User: A lone valine sits in a loop just ahead of two acidic residues on my target, a phage tail assembly protein from Betaproteobacteria. How does my antibody Fv meet it?

Target: MEIQLQYPFTTAAGQKLSAVTIRRLKVKDLKAIGEQSGGSEVSLELNGVARMCNLVPEDLDEMDAADYQAVKARFLEFVGIKGKPAVGAEPAGEVVPDAAE

Starting Fv: VH: DVQLQESGPSLVKPSQTLSLTCSVTGDSRSIKVWSWIRKFPGNRLEYMGYVADGDRTFYNPSLKSRISITRDTSKNQYYLDLNSVTTEDTATYYCANRALDYWGQGTLVTVSA VL: DIVLTQSPATLSVTPGNSVSLSCRASQSTDNPVHWYQQKSHESPRLLIKATSELVSGIPSRFSGSGSGTDFTLSINSVETEDFGMYFCQQLHNNLFTFGGGTKLEIK

Predicted structure:
């Protein structure tokens, strides 16, 4: 399976990426991503995206952020877990109260 | 500044396991993927593989059944094990980063009866 | 599998003259080629990355070019310190492939 990049780039290791080749993940991948990430959602997503693409995290450093978000969306779809934040957890930053503006 | 240094035996007997250590000193926090490369007596370079964070590895298919690359983050070291060596494994062995722009000085390993 | 073929295997040159070293890939991957120099008893040193980008600290007499399957390292006005081995390298599918090398030697 492939995801085409809007903004092709060359990794520091010298691989030109115009697309990323992705694979489905297994439970063993989820275990490794969790052990690697130390509880940070950003780190978990970065390590997960890299593993899904058969890349290392450094290979993603020069990827356009919009392309990264598109690839990350596929990672979240494949694992089905990203949309389940801890009960009572809220995103960092501002929360606009309903009607109370 | 990052410095890489290979260490290990200079002589290994056939059928044994060649084991090498790469020690990393200096500003090593920026380097998260470590490679092994070897140079044969005829000046041929061969990429052997890497180990990355999460102990993810890639091995050259030509070595896949014989090679293991591991690391110890507490010591800032990473290791090459090459099993069942023959005289054809005689080479200078280098460690390097992911992009292959930082190299160790290399260590010659001779495989001889 | 990518095979990088370097030619010539040996290039004899008088210091002050210019030379070009050839690297041909067995197939086009759109990946760039890197160039390394290795002098006797030293580790390889990266000269050119991404086909044409001169690495910081490398003399401007070195340059790289090419695309597709054909890549060239050029050395304008060769100096005595330039003699040694030169390797091209390409990354494809996580595997770094090196050419067989060109030995640059004094004529």
């Amino acid at each position: 399976m492939e995801i085409q990049l809007q903004y092709p780039f060359t990794t520091a290791a010298g691989q030109k990426l115009s697309a990323v080749t992705i694979r489905r993940l297994k439970v063993k991948d989820l275990k490794a991503i969790g052990e690697q990430s130390g509880g940070s959602e950003v780190s978990l997503e970065l390590n997960g995206v890299a593993r899904m693409c058969n890349l290392v995290p450094e290979d993603l450093d020069e990827m356009d952020a919009a392309d990264y978000q598109a690839v990350k969306a596929r990672f979240l779809e494949f694992v089905g877990i990203k949309g389940k934040p801890a009960v009572g957890a809220e995103p960092a930053g501002e929360v606009v109260p309903d009607a109370a503006e | 500044d990052v410095q890489l240094q290979e260490s290990g035996p200079s002589l290994v007997k056939p059928s044994q396991t060649l084991s090498l250590t790469c020690s990393v000193t200096g500003d090593s926090r920026s380097i998260k993927v470590w490679s092994w490369i070897r140079k044969f007596p005829g000046n041929r370079l061969e990429y052997m593989g890497y180990v990355a964070d999460g102990d993810r590895t890639f091995y050259n298919p030509s070595l896949k059944s014989r090679i293991s690359i591991t690391r110890d983050t507490s010591k800032n070291q990473y290791y090459l094990d090459l099993n069942s060596v023959t005289t054809e494994d005689t080479a200078t062995y280098y460690c390097a980063n992911r992009a292959l722009d930082y190299w160790g000085q290399g260590t010659l390993v001779t495989v001889s009866a | 599998d990518i095979v990088l073929t370097q030619s010539p295997a040996t290039l004899s040159v008088t210091p002050g003259n210019s030379v070009s070293l050839s690297c041909r890939a067995s197939q086009s991957t759109d990946n760039p080629v890197h160039w390394y120099q290795q002098k006797s008893h030293e580790s390889p040193r990266l000269l050119i990355k991404a086909t044409s980008e001169l690495v910081s600290g490398i003399p401007s007499r070195f340059s790289g070019s090419g695309s597709g399957t054909d890549f060239t390292l050029s050395i304008n006005s060769v100096e005595t310190e330039d003699f040694g081995m030169y390797f091209c390298q390409q990354l494809h599918n996580n595997l770094f492939t090196f050419g067989g090398g060109t030995k640059l030697e004094i004529k």

Reply: Every structure and effect here is predicted, and none is measured. HC and LC mark the binder's heavy and light chains, each numbered sequentially. HC Val33, Tyr50 and Arg98 surround that valine, target Val56, and HC Arg98 forms a salt bridge with target Asp59. The LC lies along target Ala13 to Lys16. Each mutant is compared with its parent, the best design so far.

User: What do HC p.Asp53Val and LC p.Leu91Ala do to affinity?

Reply: They are predicted to reduce it sharply. In the parent, HC Asp53 hydrogen-bonds through its backbone to target Gln36, and LC Leu91 covers target Ala13, Gly14 and Gln15. Alanine may be too short to cover that stretch, but the mutant cannot be placed reliably, so the cause stays open.

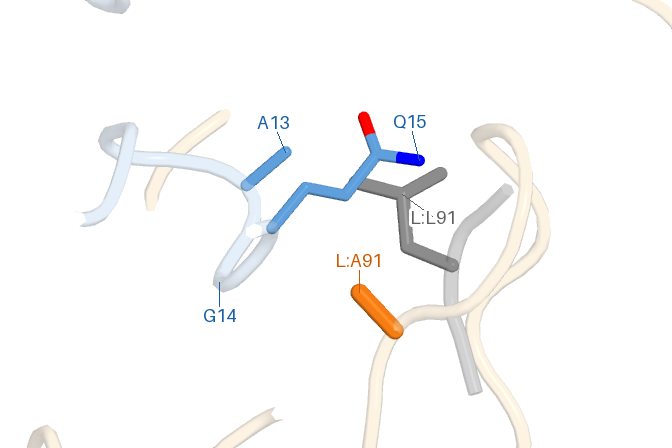
LC p.Leu91Ala, with the old side chain gray, the new one orange, and target Ala13, Gly14 and Gln15 blue. Here and below, any dashes link polar atoms that lie close in one sampled model; some don't hold up in repeat predictions, and the text doesn't count them.

User: How do HC p.Tyr50Pro, p.Arg56Thr and p.Arg98Lys affect the bound state?

Reply: The modelled complex is greatly destabilised, with no dependable pose. The parent's HC Tyr50 and Arg98 both touch target Val56, while HC Arg56 bonds to the target Leu55 backbone. Lysine keeps the charge but lacks arginine's flat guanidinium group, and proline may distort CDR-H2.

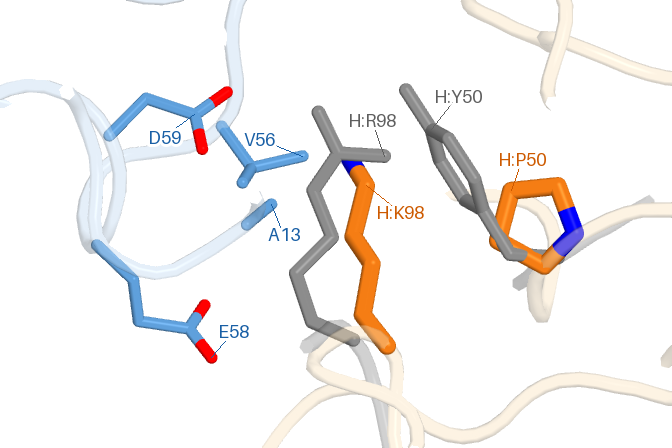
HC p.Arg98Lys and p.Tyr50Pro, overlaid on the parent's pose, with target Ala13, Val56, Glu58 and Asp59.

User: Would HC p.Arg98Ile with LC p.Asn31Thr and p.His34Asn hurt the binder's grip?

Reply: Yes, predicted binding weakens, and the pose changes. HC Ile98 loses the salt bridge and only grazes target Ala12. LC Thr31 bonds to target Asn54 instead of the Lys16 backbone, and LC Asn34 has no lasting contact. The missing charge pair plausibly contributes.

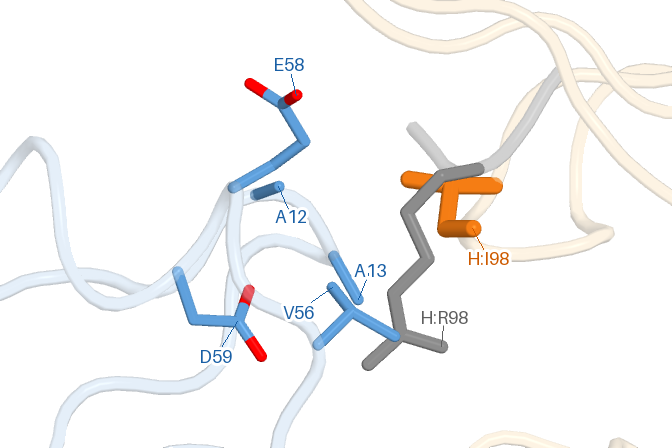
HC p.Arg98Ile with target Ala12, Ala13, Val56, Glu58 and Asp59.

User: Describe the change in affinity from LC p.Asn31Gly and p.Pro32Asn.

Reply: Predicted affinity rises, and this mutant becomes the parent. The hydrogen bond to the target Lys16 backbone passes from LC position 31 to Asn32, which also rests against target Gln15. Unlike proline, an amide can pair with exposed backbone. The pose shifts, and HC Arg56 leaves the like-charged target Arg51 for a salt bridge with Glu58. Neither mutation can be credited alone.

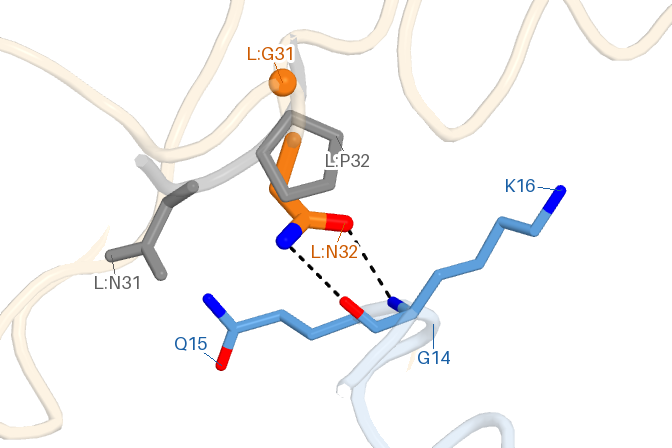
LC p.Pro32Asn and p.Asn31Gly with target Gly14, Gln15 and Lys16, the old binder overlaid on the new pose.

User: Is binding preserved with HC p.Arg56Gly and p.Arg98Lys?

Reply: No, it is predicted to drop steeply, and no trustworthy pose emerges. The parent's two arginines pair with target Glu58 and Asp59 respectively. Glycine cannot make the first bridge, and lysine may fit less well against target Ala12, Ala13 and Val56.

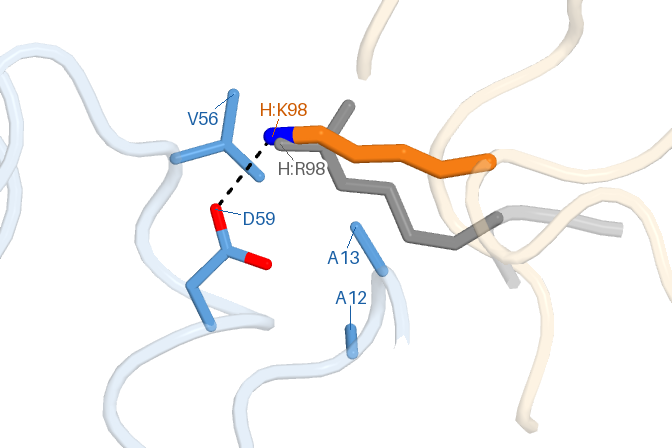
HC p.Arg98Lys with target Ala12, Ala13, Val56 and Asp59.

User: What do HC p.Ala99Pro and LC p.Leu91Val do to affinity?

Reply: They reduce computed affinity. Proline has no backbone NH, which may explain why HC position 99 loses its hydrogen bond with target Ala12. LC Val91 spans target Ala13 to Gln15 but gives up leucine's backbone bond to Gln15. The shifted pose also returns HC Arg56 to target Arg51.

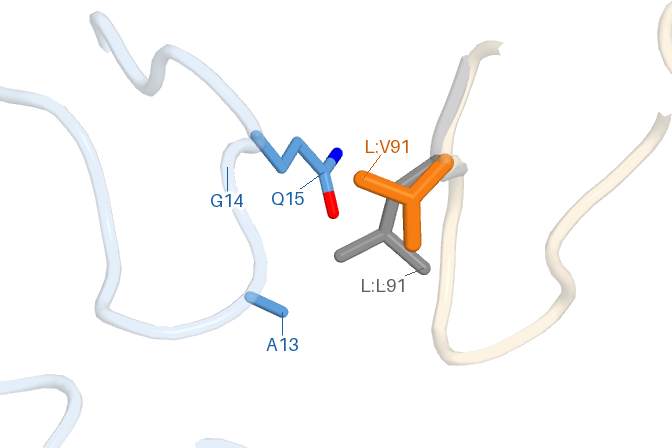
LC p.Leu91Val with target Ala13, Gly14 and Gln15, the old binder overlaid on the new pose.

User: Describe the impact of HC p.Arg56Met and LC p.Leu91Gly on the bound state.

Reply: It is strongly destabilised in the prediction. HC Met56 leans on target Arg51 and, being neutral, cannot keep the bridge to Glu58. LC Gly91 retains the backbone bond to target Gln15 but has no side chain to lay against it. Either loss could matter.

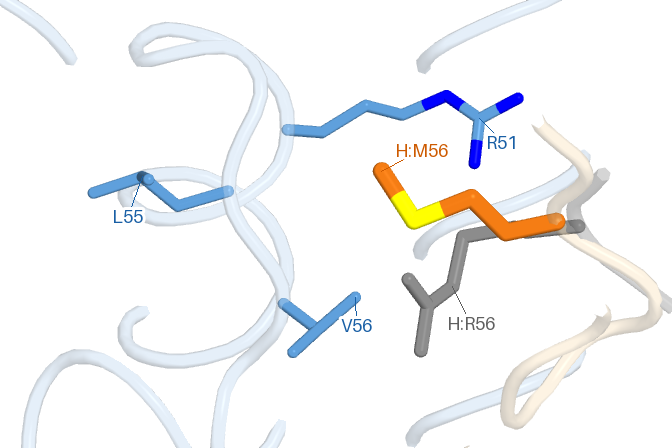
HC p.Arg56Met with target Arg51, Leu55 and Val56, the old binder overlaid on the new pose.

User: Would HC p.Arg56Gly and p.Arg98Thr with LC p.Leu91Trp hurt the grip?

Reply: Yes, binding is expected to weaken severely. Both arginines that pair with target Glu58 and Asp59 are gone, and tryptophan may be too bulky beside target Gln15. Without a credible pose, that remains inference.

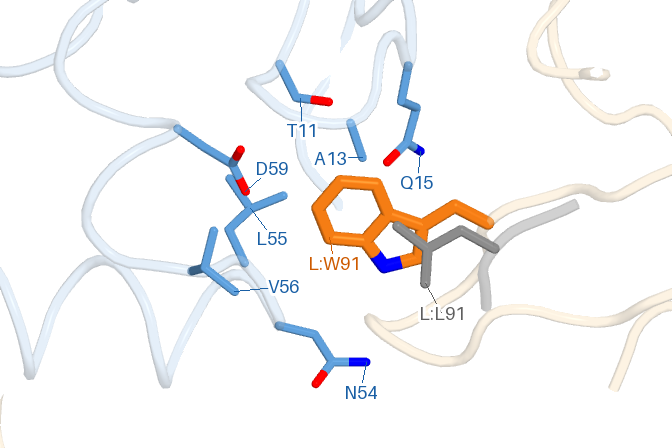
LC p.Leu91Trp with target residues including Ala13, Gln15, Asn54 and Val56.

User: How does affinity change with HC p.Asp53Glu and LC p.Phe96Tyr?

Reply: Predicted affinity rises, and both mutations carry forward. HC Glu53 remains near the like-charged target Glu58, and LC Tyr96 only brushes target Ala13, as phenylalanine does. These contacts do not explain the gain.

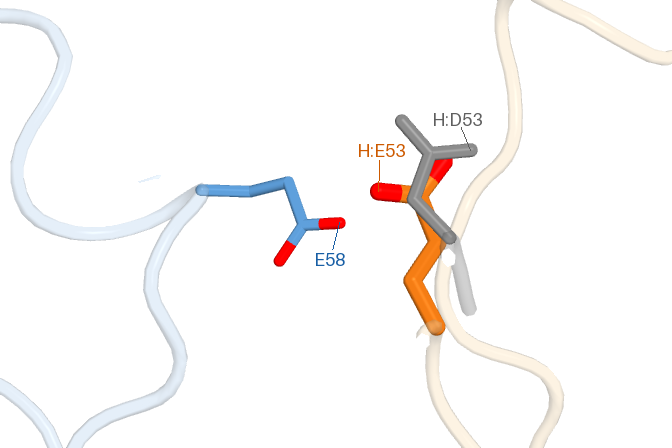
HC p.Asp53Glu with target Glu58.

User: Is binding preserved with HC p.Ala99Val and LC p.Leu91Val?

Reply: No, modelled binding is much reduced. HC Ala99 sits against target Ala13, whereas valine only skims Ala12 and Glu58. LC Val91 again spans target Ala13 to Gln15, and LC Asn32 switches its backbone partner from target Lys16 to Gly14. Together with the proline mutant, this suggests little room at HC position 99, although both also carry LC Val91.

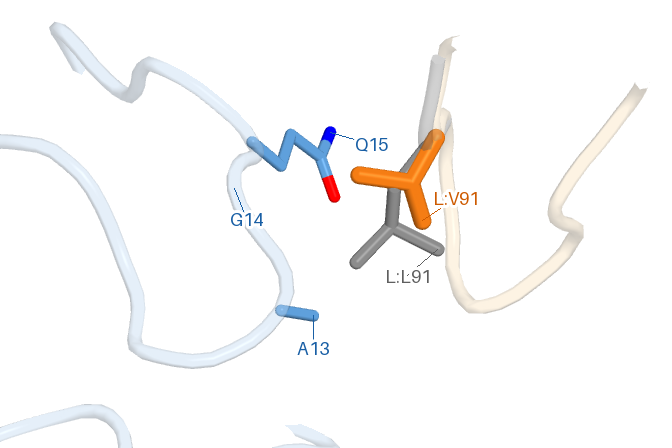
LC p.Leu91Val beside target Ala13, Gly14 and Gln15, with the parent superimposed on the new pose.

User: What do LC p.Gly31Asn, p.Leu91Val and p.Asn93Asp do to affinity?

Reply: They leave predicted affinity about the same, so the parent stays. LC position 31 has no stable contact either way. In a shifted pose, LC Val91 covers target Ala13 to Gln15, while LC Asp93 takes over the backbone bond to Gln15. Valine therefore looks tolerable, pointing to HC position 99 in those two earlier losses.

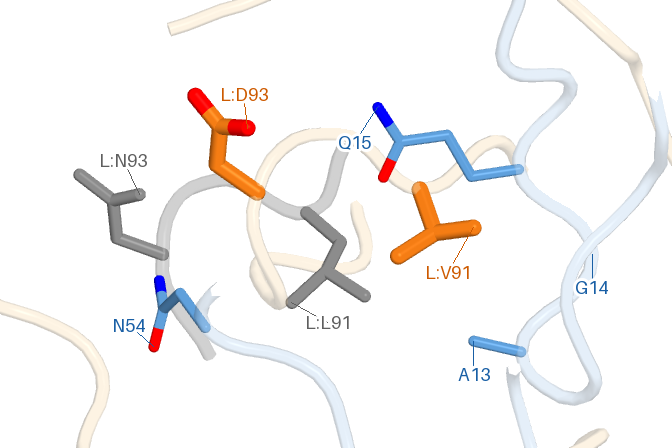
LC p.Leu91Val and p.Asn93Asp with target Ala13, Gly14, Gln15 and Asn54.

User: How would you characterise the bound state after HC p.Lys32Ala with LC p.Asn32Asp and p.Tyr96Asp?

Reply: It is predicted to be far less stable, with no reliable placement. In the parent, HC Lys32 touches target Glu58 and LC Asn32 bonds to the target Lys16 backbone. Aspartate lacks asparagine's hydrogen-bond donor, and LC Asp96 replaces a ring near target Ala13. All three make the binder more negative, which may suit this partly acidic site poorly.

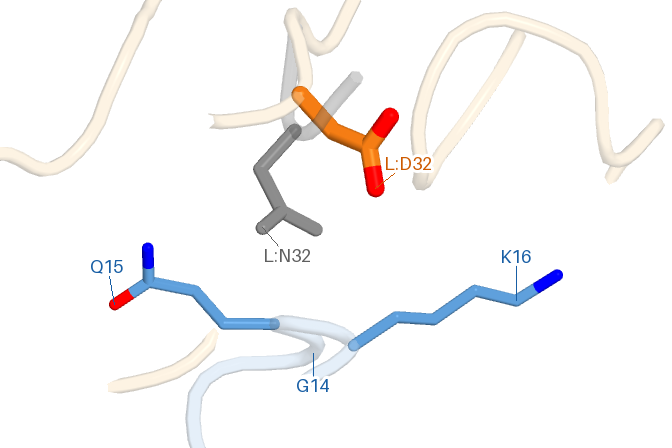
LC p.Asn32Asp, overlaid on the parent's pose, with target Gly14, Gln15 and Lys16.

User: Would HC p.Glu53Asn and p.Arg98His hurt the grip?

Reply: No, predicted binding holds roughly steady, and the parent is kept. HC His98 still touches target Ala12, Ala13 and Val56, with a hydrogen bond to Asp59 replacing the salt bridge. HC Asn53 turns a like-charge encounter with target Glu58 into a hydrogen bond. A loss and a gain may be cancelling.

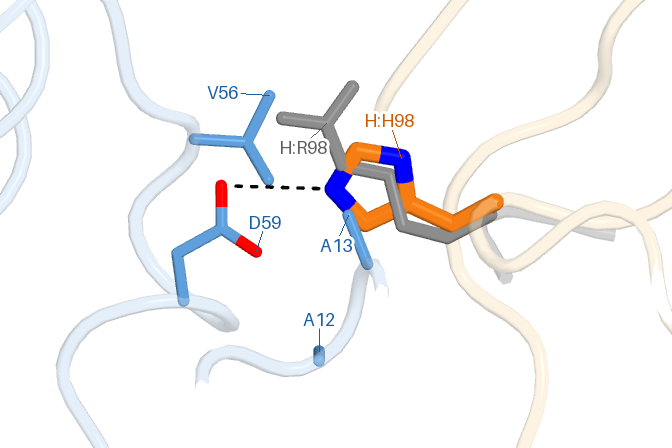
HC p.Arg98His with target Ala12, Ala13, Val56 and Asp59.

User: What happens to affinity with HC p.Tyr50Phe and p.Arg56Gln plus LC p.Leu91Val?

Reply: Predicted affinity rises, and all three carry forward. In the outgoing parent, HC Arg56 bonds to the target Leu55 backbone but lies near target Arg51. Glutamine keeps that bond without the charge, plausibly easing repulsion, and the HC Gly54 backbone gains a bond to target Arg51. HC Phe50 still meets target Val56, and LC Val91 trades its backbone bond for contact across target Ala13 to Gln15. Their separate contributions are unknown.

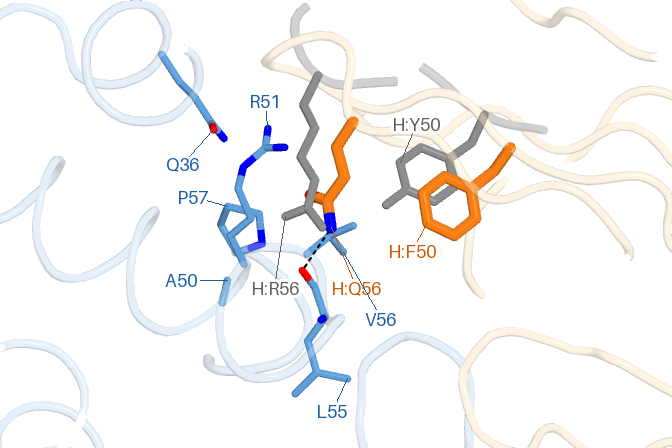
HC p.Arg56Gln and p.Tyr50Phe with target residues including Gln36, Arg51, Leu55 and Val56.

User: Is binding preserved with HC p.Val33Ile and p.Gly54Met plus LC p.His92Trp?

Reply: No, computed binding falls heavily. HC Ile33 meets target Glu58 instead of Val56, and HC Met54 touches target Gln36 while losing the bond to Arg51. LC Trp92, like histidine, makes only glancing contact. Bonds to the target Leu55 and Gly14 backbones also disappear, suggesting that the added bulk disturbs a close fit.

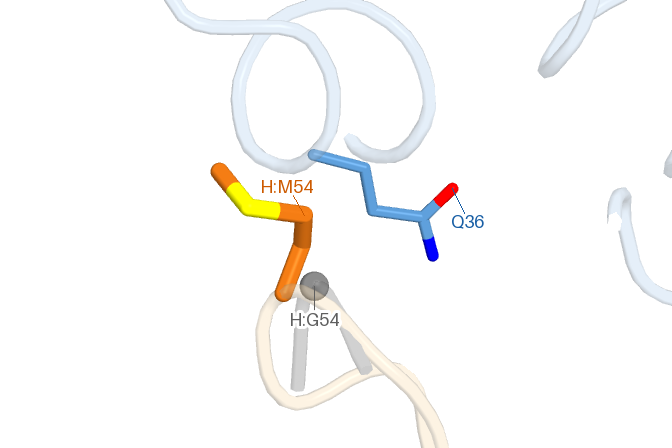
HC p.Gly54Met with target Gln36, the old binder overlaid on the new pose.

User: Which design comes out best overall?

Reply: The one carrying HC p.Tyr50Phe, p.Asp53Glu and p.Arg56Gln with LC p.Asn31Gly, p.Pro32Asn, p.Leu91Val and p.Phe96Tyr. It is predicted to bind far better than the starting Fv, with a confidently modelled interface.

Final Fv: VH: DVQLQESGPSLVKPSQTLSLTCSVTGDSRSIKVWSWIRKFPGNRLEYMGFVAEGDQTFYNPSLKSRISITRDTSKNQYYLDLNSVTTEDTATYYCANRALDYWGQGTLVTVSA VL: DIVLTQSPATLSVTPGNSVSLSCRASQSTDGNVHWYQQKSHESPRLLIKATSELVSGIPSRFSGSGSGTDFTLSINSVETEDFGMYFCQQVHNNLYTFGGGTKLEIK

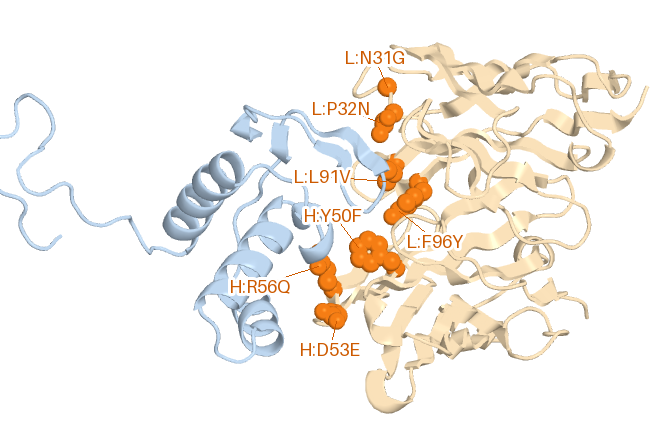
The whole final complex, with the target pale blue, the binder pale orange and side chains that differ from the start as orange spheres.

User: What does this target want from a binder?

Reply: The predictions favor nonpolar cover for target Val56, supplied by HC Val33 and an aromatic ring at HC position 50. HC position 98 should lie against target Ala12, Ala13 and Val56 while bonding to Asp59. Arginine does this, and histidine appears workable alongside HC Asn53.

They also favor neutral polar side chains that reach the target's backbone: HC Gln56 to Leu55, LC Asn32 and His34 to Gly14, and LC Asn94 to Asn54. Valine or leucine at LC position 91 suits the stretch around target Gln15, and HC positions 54 and 99 seem best kept small.

Because the mutations come in groups, the warnings are inferences: avoid tiny or very bulky residues at LC position 91, acids at LC positions 32 and 96, and replacements at HC positions 56 and 98 that give up their polar bonds to the target.